The target is a DUF6504 domain-containing protein from the Microgenomates group.

Target sequence: MYEEINERVTVVAVFKNGHALPYLFNWRGRKYRVEEVNLEHEERRGDELLFCYSISAGGNAYELSFNNRHLVWTLERVWQ

Starting antibody Fv, numbered sequentially along each chain: VH: EVQLVESGGGLIQPGGSLRLSCAASGLTVGSYGMSWVRQAPGKGLEWVSVILLGGLIGYADSVKGRFTISRDNSKNTLYLQMNSLRAEDTAVYYCARLAQERESWGQGTLVTVSS VL: DIQMTQSPSSLSASVGDRVTITCQASQDDYALFNWYQQKPGKAPKLLIYDASIATTGVPSRFSGSGSGTDFTFTISSLQPEDIATYYCQQEKLFTWTFGQGTRLEIK

The two are predicted to dock like this:
Amino acid sequence: MYEEINERVTVVAVFKNGHALPYLFNWRGRKYRVEEVNLEHEERRGDELLFCYSISAGGNAYELSFNNRHLVWTLERVWQ
Amino acid sequence: EVQLVESGGGLIQPGGSLRLSCAASGLTVGSYGMSWVRQAPGKGLEWVSVILLGGLIGYADSVKGRFTISRDNSKNTLYLQMNSLRAEDTAVYYCARLAQERESWGQGTLVTVSS
Amino acid sequence: DIQMTQSPSSLSASVGDRVTITCQASQDDYALFNWYQQKPGKAPKLLIYDASIATTGVPSRFSGSGSGTDFTFTISSLQPEDIATYYCQQEKLFTWTFGQGTRLEIK
């Protein structure tokens, strides 16, 4: 069971060889270390391309997206 | 059940080399950030090295240039290659899978560097 | 280059006492701050992460608080099994630092 969040978050990420990996995100004042990236995929929304990450942090699963056009990270959903 | 088992410790003379291994079960080493932390006898904890997701690596200044962290996903094992060993490297070496809710540590392996 | 300062270095208290350990760390909005317990002869165990969140299964007598540079770890009512050395720890992307530790004994 998951919940749609769709909130902008601050992310510490490393960019290497044209690839981004999130390390840490701040959501509602709490810091979450990315402990595992379970899946990566790309998603097109209109004329924008999103880089999506299913990740584990603090015992829960999250989906983050990165819009490389606007340089914005979004927390899309949470599983509990 | 997650288990981490360190091995490869022992007695070595200054200037020597050792390779420590951390065999994992119940988790996939390549899927997690992993760390080495050491503790000299009677002393506190000292971080040594980390390998993060994507193969990103950090070292403590005291070991940089002498120690190399690596992993072999086919053997599900984390390694620490220690070269140019010094007396101050004498410690119990722990490996850990760092996680806020399910952090796992091994029981440690002793490295003694003495003439 | 700011080192972590943990106080006290050792502490002796009676069962039932409230125990408080403090740690000063560098200000870093992108760092995580944690508390570890290490019992004699054992590997360290993470008790508190992100300053105040107890790991699942940690007894309710253990708590953490603080932000910025000043952090506090509290045992509300000391139990015999709490004999251990306690460490604060700050985690940054490529740099991790432990405090020097506080050795806790029962009177």

All structures and binding effects here are computed, and only experiments could confirm them.

What follows from Y to W at VH position 32, together with I to V at VL position 53? The variant is predicted to bind more tightly and becomes the template for further mutations. The VH ring shifts from target E36 to E35. The smaller valine stays against target R30, and VL D50 and S52 gain hydrogen bonds to that arginine. Either mutation could be responsible.

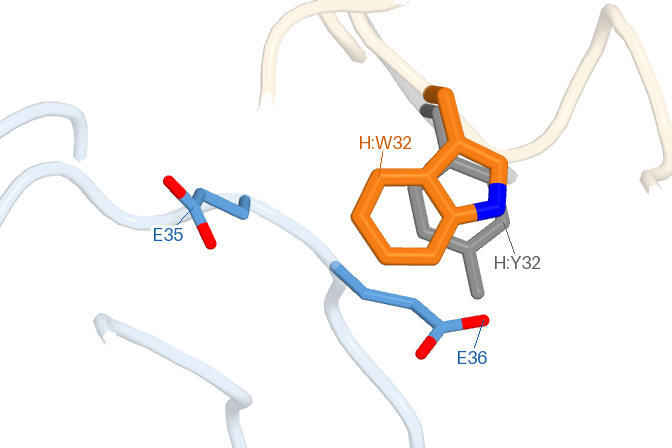
Y to W at VH position 32 near target E35 and E36, with the old side chain gray, the new one orange and target residues blue. These views use one predicted model apiece and draw its polar contacts as dashes; the text follows the consensus of the predictions, so the two can differ.

What about S to R at VH position 31 with A to E at VL position 31? The predicted effect is negative. The arginine turns a marginal contact into a salt bridge with target E36, and the glutamate reaches target L24. However, VL Y30 leaves target V12 and VL D50 loses its backbone hydrogen bond to target R30, which may outweigh the gains.

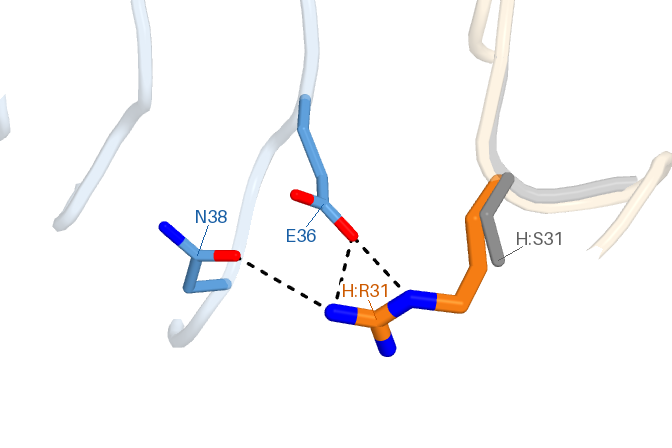
S to R at VH position 31, with target E36 and N38.

How do L to P at VH position 52 and L to F at VH position 53 fare? The calculation disfavors them. Proline gives up the leucine's contact with target Y23, plausibly a useful hydrophobic one, while phenylalanine trades target V34 for V37.

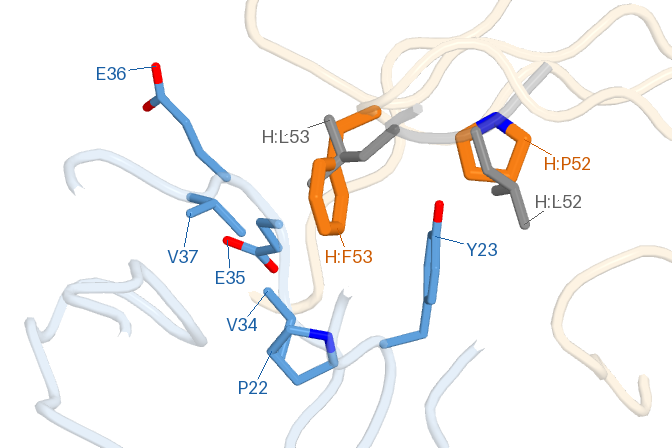
L to P at VH position 52 and L to F at 53, near target Y23, V34, E36 and V37.

Suppose L to F at VH position 53 comes with D to I at VL position 50? This variant is predicted to bind much more weakly. The ring spreads over target L21, Y23 and V37, but isoleucine cannot reproduce the aspartate's salt bridge to target R30 or its hydrogen bond to the target K31 backbone. Losing these polar links is a likely cost.

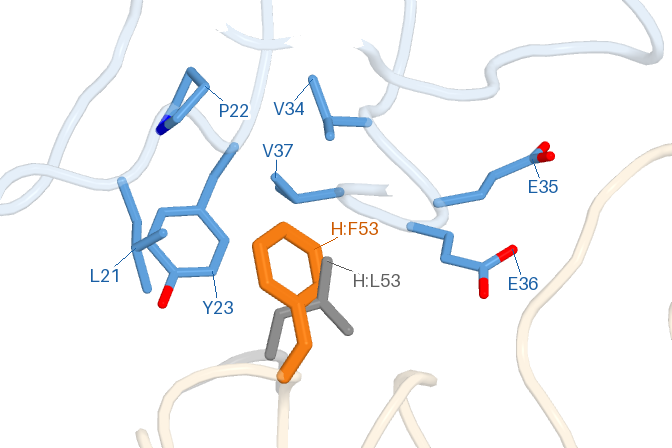
L to F at VH position 53, among target L21, Y23, V34 and V37.

What happens with L to M at VH position 98 and D to E at VL position 50? Predicted binding is weaker. Methionine engages target R33, which leucine only grazes. Glutamate keeps the charge and the contacts with target K31 but loses those with R30, suggesting that side-chain length matters here too.

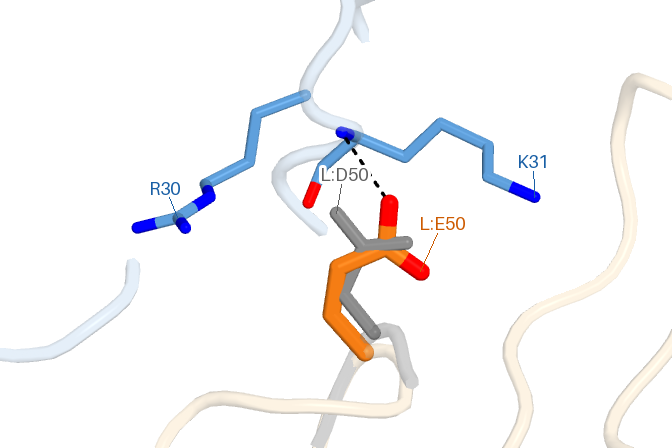
D to E at VL position 50, with target R30 and K31.

And if D to E at VL position 50 is paired with L to W at VH position 56? The predicted effect is strongly negative. Tryptophan keeps target V14 and adds K16, but VL positions 50, 52 and 53 all let go of target R30. Both glutamate variants thus loosen the hold on that arginine, though the tryptophan may share the blame.

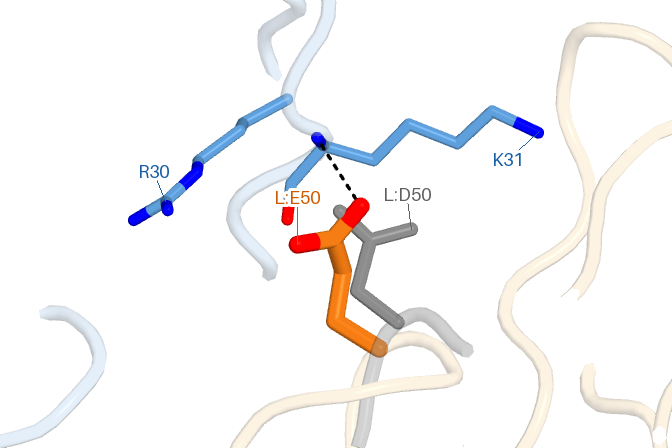
D to E at VL position 50, beside target R30 and K31.

What comes of L to N at VL position 32 and L to F at VL position 93? The pair is strongly disfavored by the calculation. In the template, VL L32 rests against target L24 and K31, and VL L93 against target Y23. The variant cannot be placed reliably on the target, so no new contacts explain the result.

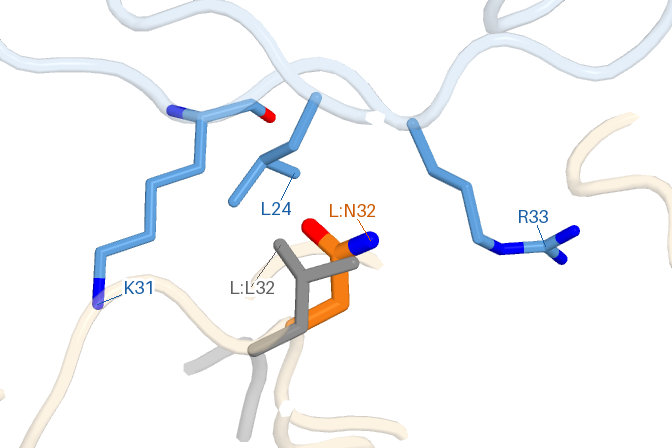
L to N at VL position 32, with target L24, K31 and R33.

How does the template respond to L to Y at VH position 56 and L to F at VH position 98? Predicted binding is about the same, and neither mutation is kept. Tyrosine holds target V14 and reaches K16, while VH F98 gains a backbone hydrogen bond to target R33. Added contacts need not bring a net benefit.

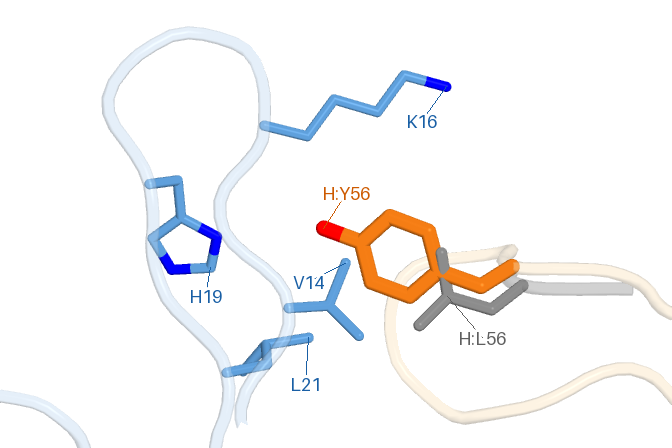
L to Y at VH position 56, near target V14 and K16.

What do W to H at VH position 32 and L to P at VH position 98 do? The predicted effect is positive, and this variant becomes the template. The ring moves from target E35 to E36, where VH S31 joins it. Proline, like leucine, only brushes target R33 and E35. It may help by stiffening its loop, but the contacts do not settle the cause.

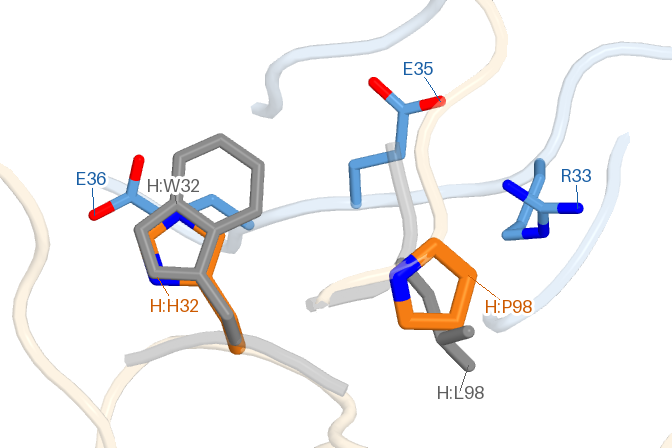
W to H at VH position 32 and L to P at 98, with target R33, E35 and E36.

What about G to P at VH position 33 with L to H at VL position 32? The variant is predicted to bind far more weakly, and its modelled placement is unreliable. In the template, the glycine skims target E35 and the leucine lies against target L24, K31 and R33. Proline might strain the backbone, or histidine might suit the leucine's site poorly.

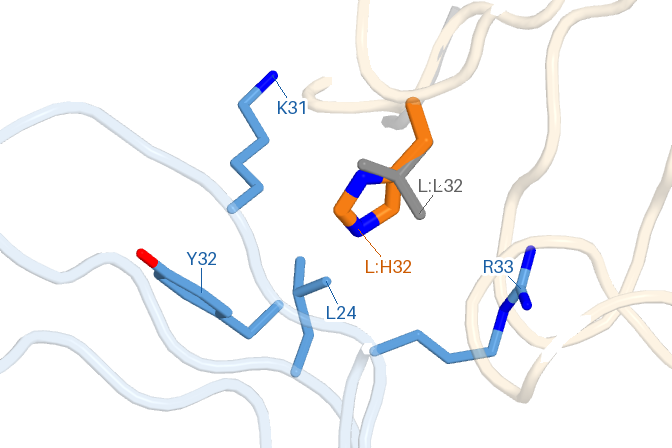
L to H at VL position 32, laid onto the template's pose beside target L24, K31 and R33.

Where do L to Y at VH position 53 and D to Y at VL position 50 lead? The calculation disfavors this variant. The VH tyrosine adds hydrogen bonds to the target backbone at P22 and V34. The VL tyrosine lies along target R30, K31 and Y32 but loses the aspartate's salt bridge and hydrogen bonds, which broader contact may not repay.

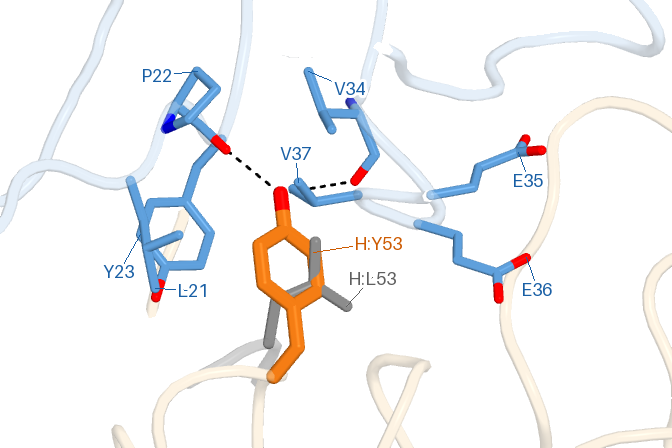
L to Y at VH position 53, among target L21, P22, Y23, V34 and V37.

What is the effect of Q to E at VH position 100 and S to E at VL position 52? The variant is favored by the calculation and becomes the template. VH E100 exchanges a hydrogen bond to the target K31 backbone for a salt bridge with target R30, keeping its backbone bond to target E35. VL Y49 now bonds to the target backbone at K31 and R33. VL E52 loses the serine's bond to target R30 and finds no lasting partner, so the VH mutation seems the likelier contributor, though it is not tested alone.

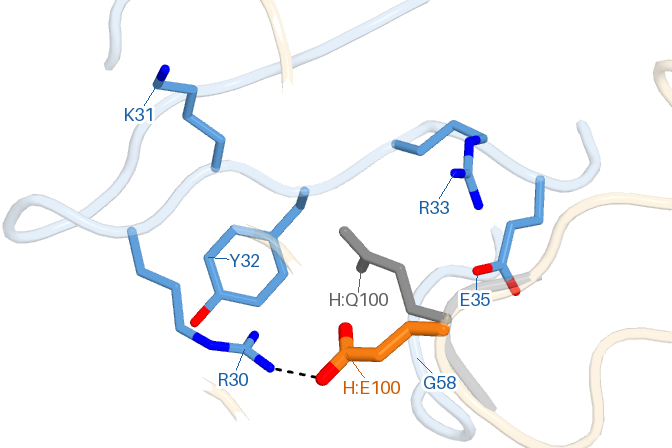
Q to E at VH position 100, with target R30, K31, E35 and G58.

What if H to Y at VH position 32 and V to I at VL position 53 restore the starting residues? The predicted effect is roughly neutral, so the template stays. Tyrosine adds a hydrogen bond to target E36 and isoleucine still meets target R30, while VL D50 loses a salt bridge with target K31. In this setting, either pair appears acceptable.

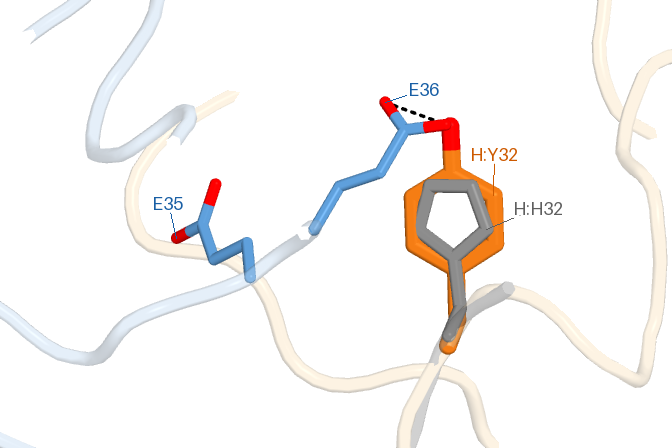
H to Y at VH position 32, beside target E35 and E36.

How do A to L at VL position 31 and Y to K at VL position 49 turn out? Predicted binding is much weaker. Leucine reaches target V12 as VL Y30 loses it. Lysine gives up the framework tyrosine's hydrogen bonds to target K31 and R33 and puts a positive charge near target R30, where repulsion is likely.

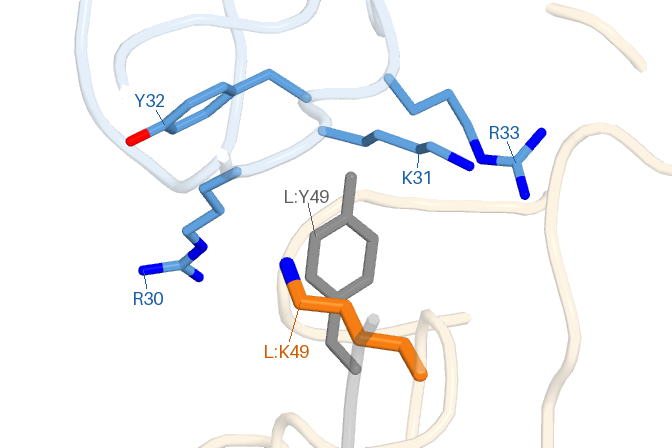
Y to K at VL position 49, with target R30, K31 and R33.

What results from L to Q at VL position 32 and V to Q at VL position 53? The predicted effect is strongly negative. VL Q32 keeps only a faint touch on target R33, losing L24 and K31, and VL Q53 leaves target R30. Polar amides are probably poor substitutes where nonpolar side chains lie against a leucine and the long stems of lysine and arginine.

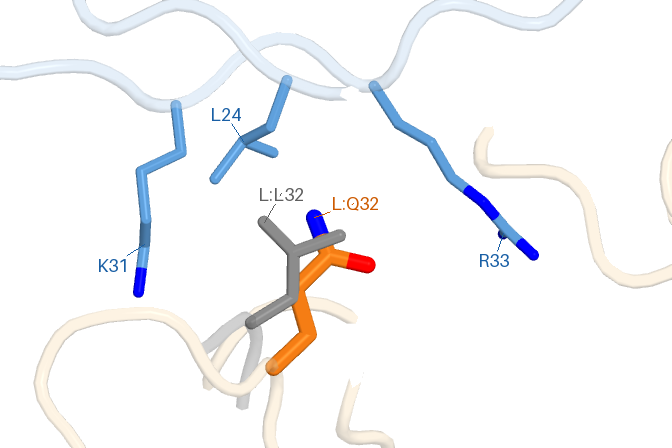
L to Q at VL position 32, near target L24, K31 and R33.

What happens with E to S at VH position 101 and L to M at VL position 93? The variant is predicted to bind more weakly. Methionine keeps target Y23 and adds V14, but the short serine nearly loses target G58, and VH L53 loses its backbone hydrogen bond to target Y23. These losses may tip the balance.

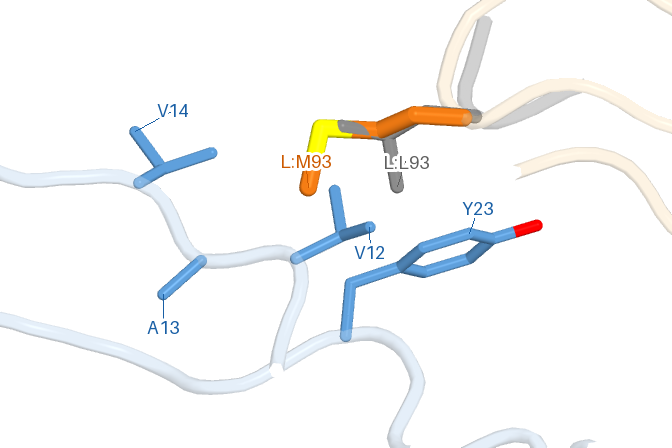
L to M at VL position 93, with target V14 and Y23.

The best design is therefore the template carrying VH H32, P98 and E100 with VL E52 and V53. It is predicted to bind far more tightly than the start, with a confidently modelled interface.

Final sequence: VH: EVQLVESGGGLIQPGGSLRLSCAASGLTVGSHGMSWVRQAPGKGLEWVSVILLGGLIGYADSVKGRFTISRDNSKNTLYLQMNSLRAEDTAVYYCARPAEERESWGQGTLVTVSS VL: DIQMTQSPSSLSASVGDRVTITCQASQDDYALFNWYQQKPGKAPKLLIYDAEVATTGVPSRFSGSGSGTDFTFTISSLQPEDIATYYCQQEKLFTWTFGQGTRLEIK

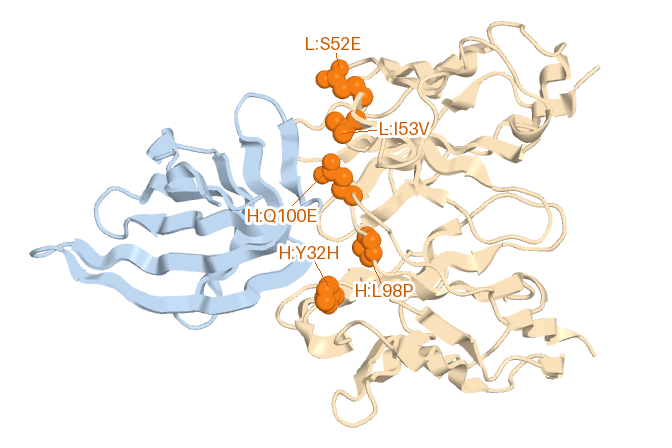
The final complex, with the target pale blue, the binder pale orange and side chains that differ from the start as orange spheres.

The predictions favor a binder that meets the target's basic R30, K31 and R33 with acidic side chains, supplied by VH E100, VL D50 and VL E91, while VL Y49 hydrogen bonds to the backbone of that stretch. Around them, they favor moderately sized nonpolar residues: VL L32 against target L24, VH L52 and VL L93 against target Y23, VH L53 against target V34, and valine or isoleucine at VL position 53 against target R30. Histidine or tyrosine at VH position 32 suits target E36.

Because the mutations come in pairs, lessons about single positions remain inferences. The calculation consistently disfavors variants that make VL position 32 polar, replace VL D50 even with glutamate, or put an aromatic ring at VH position 53. It also argues against placing a positive charge near target R30, or gaining new contacts at the expense of the polar network around target R30 and K31.